Scientist: A tyrosine on one of the target's helices lies against two helices of this 71-residue minibinder. The target is a PadR family transcriptional regulator from Pseudomonadota, possibly just one domain of it.

Target sequence: MIRARSPSPQTKMLLTALLSRRTVWQHGYDLSEQTGLSSGTLYPILMRLNDRGMLESKWEPSQIVGRPPRKLYRLNTEGVSYAIEHSALENMSSRPLSPGQA

Starting binder: SQAERDAATVAAFGEQFIALIEAEARSVEDLKRVYKEMLRRIDARGYSPKLRDQVLEILSLVYDEYEKKLQ

The predicted pose of the binder on its target:
Amino acid sequence: MIRARSPSPQTKMLLTALLSRRTVWQHGYDLSEQTGLSSGTLYPILMRLNDRGMLESKWEPSQIVGRPPRKLYRLNTEGVSYAIEHSALENMSSRPLSPGQA
Amino acid sequence: SQAERDAATVAAFGEQFIALIEAEARSVEDLKRVYKEMLRRIDARGYSPKLRDQVLEILSLVYDEYEKKLQ
């Protein structure tokens, strides 16, 4: 049976961004810039990945009074496996490899 | 489902924040004031800690986006 939880293209873009720097805590804004996804598209994907146990997240306090803290994200072990699995499926399918060339 | 309702709540607060920014914020100082107002609204709702965290998360993302626009 195919494990047909094939993520959307936008989700694949986000997973690739997270995987490319998997040991680095990344800000939501940095992920938005890297993927080209707006906050309205990006946030629901982050939340779903988090709810599925694919992410670690933490708040980074702001140094500037009145400015909100920023949420940081990275893949956990399960998330790395998930991201690799879907990149591998893309590779098998067409071999122009997903954006993971970077 | 609970997750779907929470997601709708989060989206609604994000949209509300954007609308208030567009109506009232012409400077970063205005943006801080509007953000503080959104915090008051969130506190008034008495959301669970998890839902409150999710709402704050989208507000943080929106804030960063609009701060760049106002520089």
């Amino acid at each position: 049976m195919i494990r047909a939880r094939s993520p959307s293209p936008q989700t694949k873009m986000l997973l690739t961004a997270l995987l490319s720097r998997r040991t680095v805590w990344q800000h939501g804004y940095d992920l938005s810039e890297q993927t080209g996804l707006s906050s309205g598209t990006l946030y629901p994907i982050l939340m779903r990945l988090n709810d599925r146990g694919m992410l670690e997240s933490k708040w980074e306090p702001s140094q500037i009074v009145g400015r909100p803290p920023r949420k940081l994200y990275r893949l956990n072990t399960e998330g790395v496996s998930y991201a690799i699995e879907h990149s591998a499926l893309e590779n098998m399918s067409s071999r122009p490899l997903s954006p993971g060339q970077a | 489902s609970q997750a779907e309702r929470d997601a709708a709540t989060v989206a609604a607060f994000g949209e509300q924040f954007i609308a208030l920014i567009e109506a009232e914020a012409r400077s970063v100082e205005d943006l801080k004031r509007v953000y503080k107002e959104m915090l008051r609204r969130i506190d008034a709702r008495g959301y669970s800690p998890k839902l409150r965290d999710q709402v704050l998360e989208i507000l943080s993302l929106v804030y960063d986006e609009y701060e760049k626009k106002l520089q």

How do they meet?

Colleague: That tyrosine is the target's Tyr43, touched by binder helices 1 and 3. Helix 3 also runs past target Trp59 and Tyr29, and joins helix 2 against the target loop carrying Arg67 and Pro68. All structures and outcomes here are computed, with no affinity measurements behind them. Each mutant is built on and compared with the template, the best design so far.

Scientist: What does changing binder Tyr63 to Met do, in helix 3?

Colleague: It is predicted to weaken binding greatly. Tyr63 rests against target Arg67 and Pro68, and with Met the complex cannot be modelled reliably. The loop may need a flat ring to lean on, though there are no new contacts to examine.

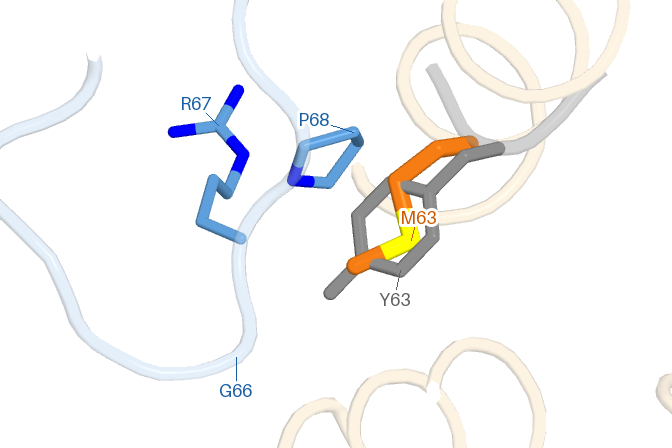
Binder Tyr63 to Met near target Arg67 and Pro68, with the old side chain gray, the new one orange and target residues blue. Only one of the repeated predictions is pictured each time, with dashes for its possible hydrogen bonds; only those that persist from model to model count as bonds in the text.

Scientist: And Tyr63 to Val?

Colleague: Predicted binding is sharply reduced, again without a trustworthy placement of the binder. Val is short and branched, so it probably cannot cover Arg67 and Pro68 as the ring does.

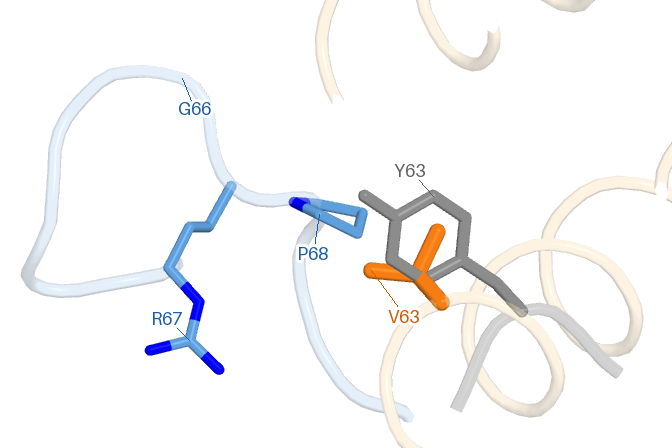
Binder Tyr63 to Val beside target Gly66, Arg67 and Pro68.

Scientist: What about Tyr35 to Phe in helix 2, with Lys68 to Tyr in helix 3?

Colleague: The predicted effect is negative. Phe35 still meets target Pro68, and Tyr68 still meets target Tyr29, while binder Gln54 loses its backbone hydrogen bond to Tyr43. The contacts do not reveal which substitution is responsible.

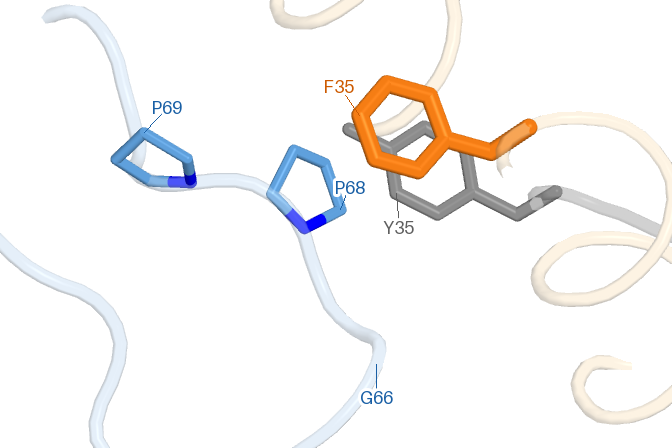
Binder Tyr35 to Phe near target Pro68 and Pro69.

Scientist: Suppose we change Ile18 to Thr in helix 1 and Leu61 to Met in helix 3?

Colleague: This mutant is superior by the score, and both substitutions enter the template. Leu61 touches target Gly28, whereas the longer, flexible Met also reaches Ser39. Binder Glu57 gains a hydrogen bond to Tyr43 but leaves Trp59, and binder Ser60 switches its hydrogen bond from the target's Pro69 backbone to His27. Position 18 has no lasting target contact, so Met61 is the likelier cause, though it is not isolated.

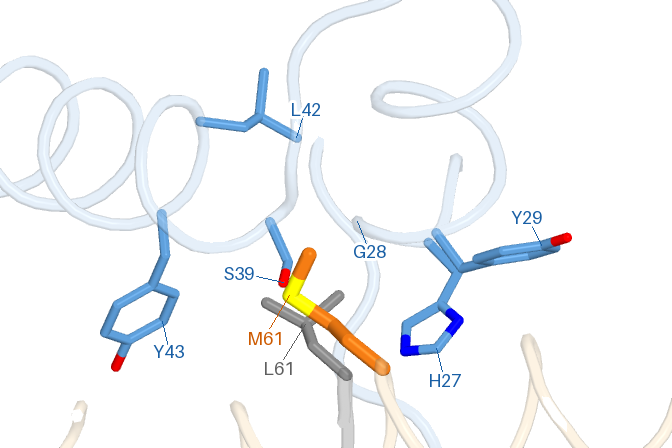
Binder Leu61 to Met among target Gly28, Ser39 and Tyr43.

Scientist: How does Ile58 to Gln, with Met61 to Ser, fare in helix 3?

Colleague: It is predicted to diminish binding severely. Both new residues touch Tyr43, but position 61 gives up Gly28 and Ser39. Tyr43 also loses its contact with binder Val10 and its hydrogen bonds with Gln54 and Glu57. Two polar replacements probably strip away useful nonpolar packing, despite a new salt bridge from binder Lys50 to target Asp51.

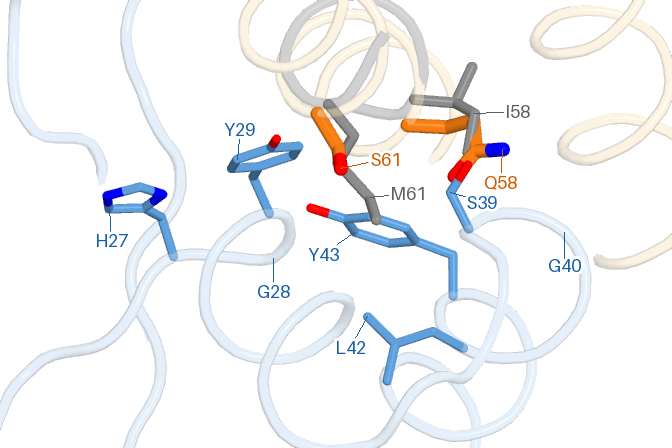
Binder Ile58 to Gln and Met61 to Ser near target Gly28, Ser39 and Tyr43.

Scientist: And Tyr35 to His together with Met61 to Phe?

Colleague: Predicted binding is reduced. His35 stays against Pro68, and Phe61 adds target Leu42 and Tyr43 to the contacts Met makes, while Ser60 loses its bond to His27. The rigid ring may fit less comfortably, or the more polar His may suit the proline less well.

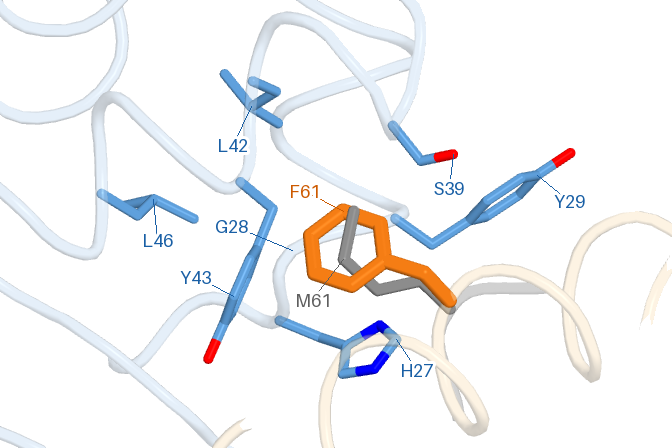
Binder Met61 to Phe among target Gly28, Ser39, Leu42 and Tyr43.

Scientist: What about Ile58 to Ala alone?

Colleague: That is inferior by the score. Ala still touches Tyr43, but presumably covers less of its ring. Binder Ser60 and Asp64 also let go of target His27, although Glu57 and Met61 gain contacts.

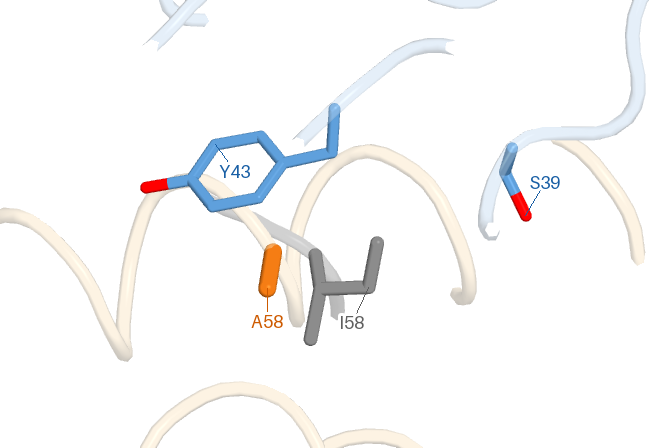
Binder Ile58 to Ala beside target Ser39 and Tyr43.

Scientist: And Ile58 to Phe?

Colleague: It is predicted to strengthen binding, and Phe58 joins the template. Where Ile meets only Tyr43, Phe extends across target Ser39 and Gly40 too. Glycine has no side chain, which plausibly lets a ring lie close to the helix. Nearby, Met61 reaches Tyr43, and Glu57 trades target Tyr73 for contact with Trp59 and a salt bridge to target Lys71.

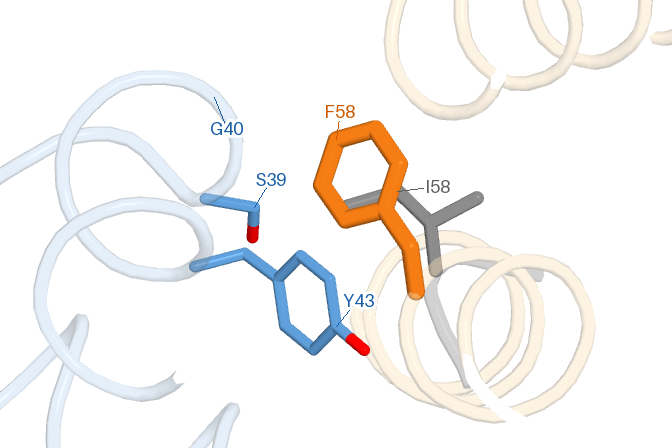
Binder Ile58 to Phe beside target Ser39, Gly40 and Tyr43.

Scientist: One helical turn earlier, what does Gln54 to Ile do?

Colleague: Its predicted effect is negative. The backbone hydrogen bond to Tyr43 survives, but contact with target Met47 disappears. The longer, unbranched Gln seems to reach a surface that Ile misses, even though Ile is more hydrophobic.

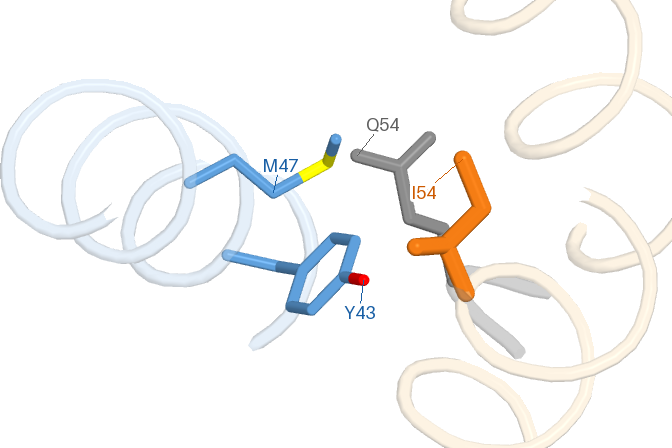
Binder Gln54 to Ile near target Tyr43 and Met47.

Scientist: What happens with Glu57 to Phe, also in helix 3?

Colleague: It is predicted to weaken binding. Phe adds contacts with target Leu46, Met47 and Tyr73, but forfeits the hydrogen bond to Tyr43 and the salt bridge to Lys71. Met61 also comes off Tyr43, suggesting that bulk here disturbs the neighbouring fit.

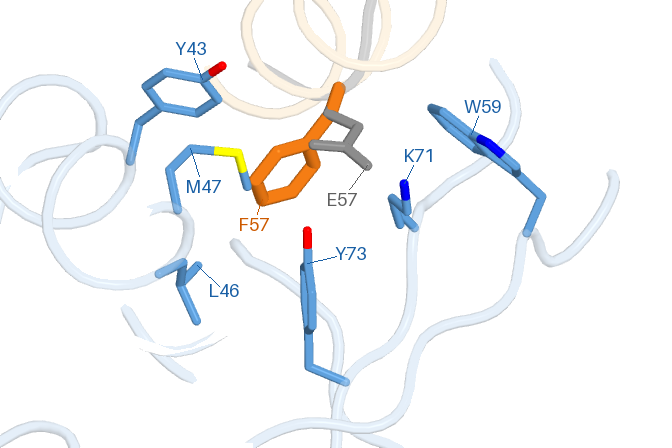
Binder Glu57 to Phe among target Tyr43, Met47, Trp59 and Lys71.

Scientist: How about Phe58 to His?

Colleague: Predicted binding is reduced. His keeps Ser39 and Tyr43 but misses Gly40. Its smaller, more polar ring probably covers this patch less effectively.

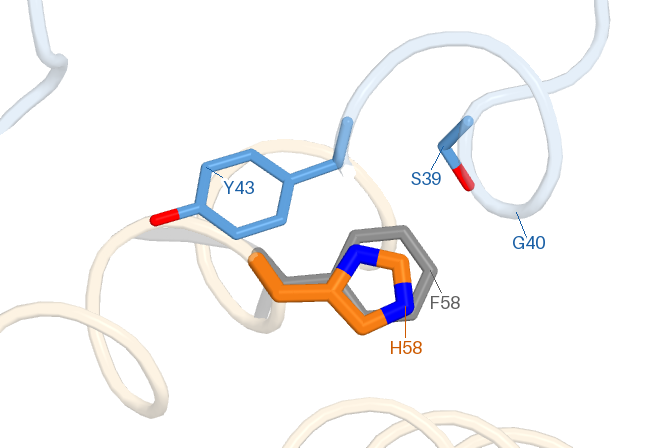
Binder Phe58 to His beside target Ser39, Gly40 and Tyr43.

Scientist: And Phe58 to Leu, with Glu65 to Asp farther along helix 3?

Colleague: The pair is inferior by the score. Leu also misses Gly40, while Asp65 exchanges contact with target Tyr29 for a hydrogen bond to Ser39. Glu57 shifts its hydrogen bond from Tyr43 to Tyr73. Lost coverage at 58 would fit the His result, but Asp65 may contribute.

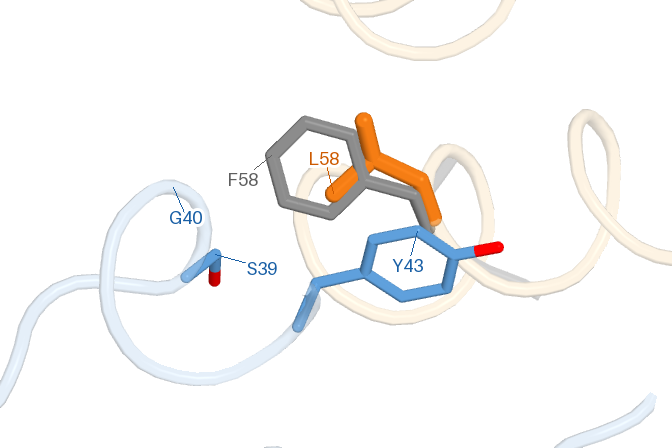
Binder Phe58 to Leu near target Ser39, Gly40 and Tyr43.

Scientist: What comes of Tyr35 to Thr with Tyr63 to Asp?

Colleague: The predicted effect is strongly negative. Both still touch Pro68, and Asp63 forms a salt bridge with Arg67, but binder Lys32 loses its hold on the target's Val65 backbone and Gly66. A complementary charge apparently cannot make up for removing both rings from this loop.

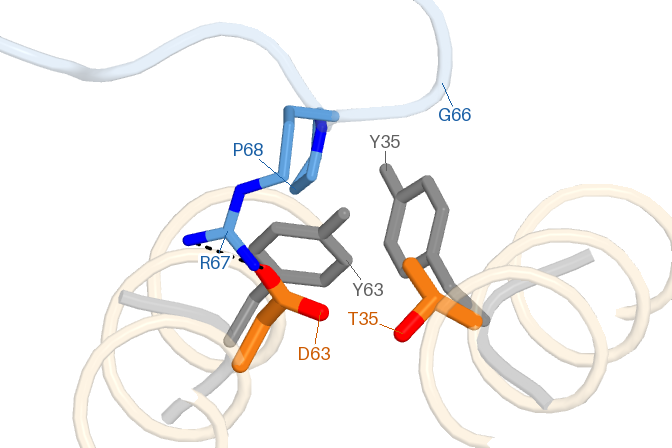
Binder Tyr35 to Thr and Tyr63 to Asp near target Gly66, Arg67 and Pro68.

Scientist: What does Glu57 to Ala do?

Colleague: It is predicted to boost binding, so the template takes Ala57. The hydrogen bond to Tyr43 and salt bridge to Lys71 go, yet Ala still nestles against Tyr43, Trp59 and Lys71. Binder Val10 now reaches Met47, and Lys50 pairs with target Asp51. A small, helix-favoring residue may let the surfaces settle together while avoiding the cost of partly burying a charge. That would also fit the result for bulky Phe here.

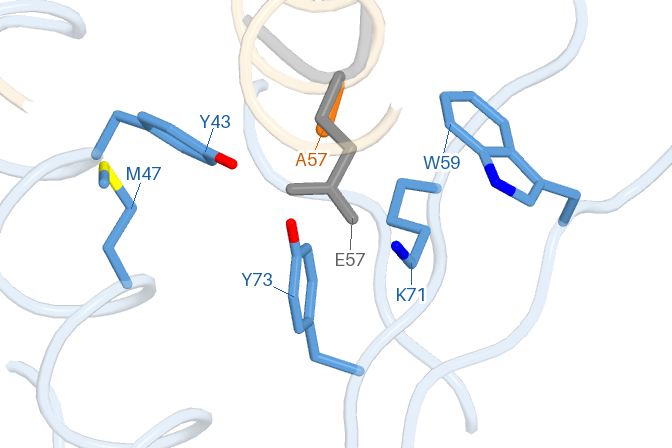
Binder Glu57 to Ala among target Tyr43, Trp59 and Lys71.

Scientist: What about Ala7 to Gly in helix 1, with Glu65 to Gly?

Colleague: Predicted binding is essentially unchanged, and the template stays. Ala7 only grazes Met47, and Gly7 has no lasting contact. Position 65 goes from resting on Tyr29 to just brushing it. Neither original side chain appears to contribute much.

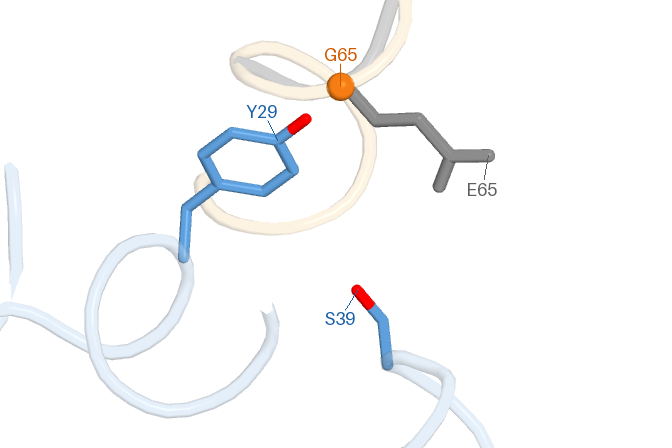
Binder Glu65 to Gly near target Tyr29 and Ser39.

Scientist: And Lys68 to Trp?

Colleague: It is about level by the score and is not kept. Lys lies against Tyr29 and pairs with target Glu33, whereas Trp hardly meets Tyr29. Asp64 loses His27, but Met61 gains Leu42 and Glu65 bonds to Ser39, so the changes may offset each other.

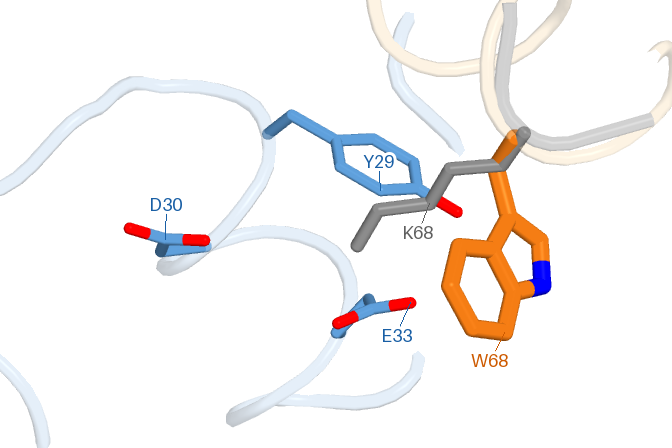
Binder Lys68 to Trp near target Tyr29 and Glu33.

Scientist: How does Asp6 to Asn in helix 1, with Phe58 to Tyr, compare?

Colleague: The predicted effect is roughly neutral, leaving the template as it is. Neither residue at 6 holds a target contact, and Tyr58 covers Ser39, Gly40 and Tyr43 just as Phe does. The added hydroxyl seems tolerated.

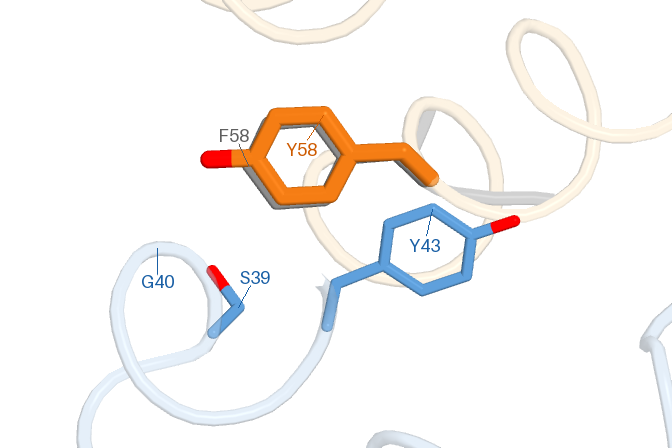
Binder Phe58 to Tyr beside target Ser39, Gly40 and Tyr43.

Scientist: And Phe58 to Ile on this template?

Colleague: Restoring Ile is predicted to diminish binding. It keeps Tyr43 but loses Ser39 and Gly40, although Met61 picks up Leu42. The ring's advantage therefore appears to hold with either Glu or Ala at 57.

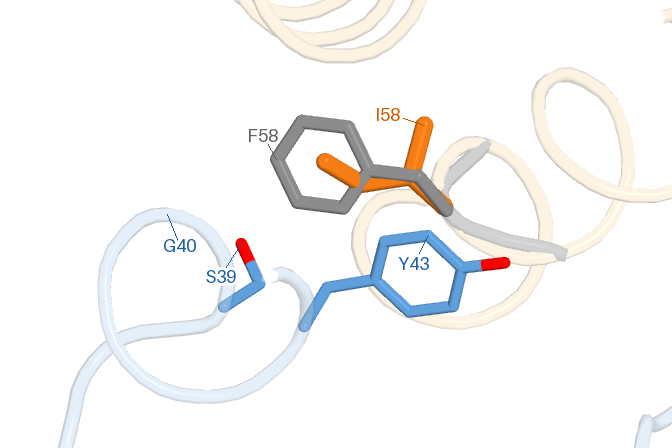
Binder Phe58 to Ile near target Ser39, Gly40 and Tyr43.

Scientist: Which design is best overall?

Colleague: The one carrying Ile18 to Thr, Glu57 to Ala, Ile58 to Phe and Leu61 to Met. It is far superior to the start by the score, and its interface is modelled with confidence.

Final binder: SQAERDAATVAAFGEQFTALIEAEARSVEDLKRVYKEMLRRIDARGYSPKLRDQVLAFLSMVYDEYEKKLQ

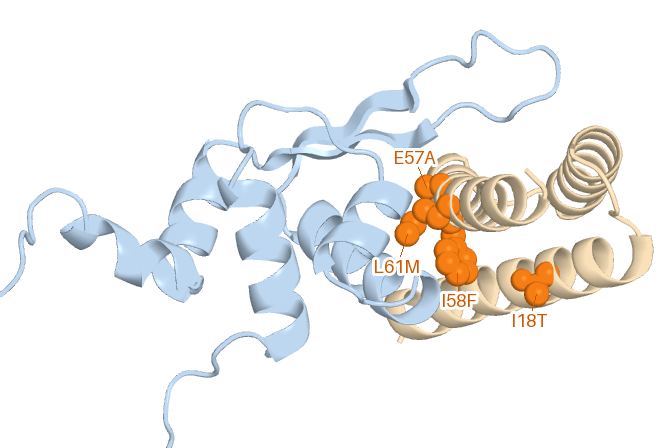
The whole final complex, with the target pale blue, the binder pale orange and side chains that differ from the start as orange spheres.

Scientist: So what does this target want from a binder?

Colleague: The predictions favor a close fit of helix 3 around target Tyr43. On the binder, that means small Ala at 57 beside a ring at 58, Phe or probably Tyr, that reaches target Gly40. They favor Gln at 54, reaching target Met47, and flexible Met at 61 against target Gly28 and Ser39, although the evidence at 61 comes only from paired substitutions.

At the target's Arg67 and Pro68 loop, they favor keeping binder Tyr63 and, less certainly, Tyr35. Binder positions 65 and 68 appear more forgiving. They argue against removing the ring at 63, placing bulk or an acidic side chain at 57, and putting smaller or strongly polar residues at 58 and 61. Extra contacts or a salt bridge alone do not ensure better predicted binding.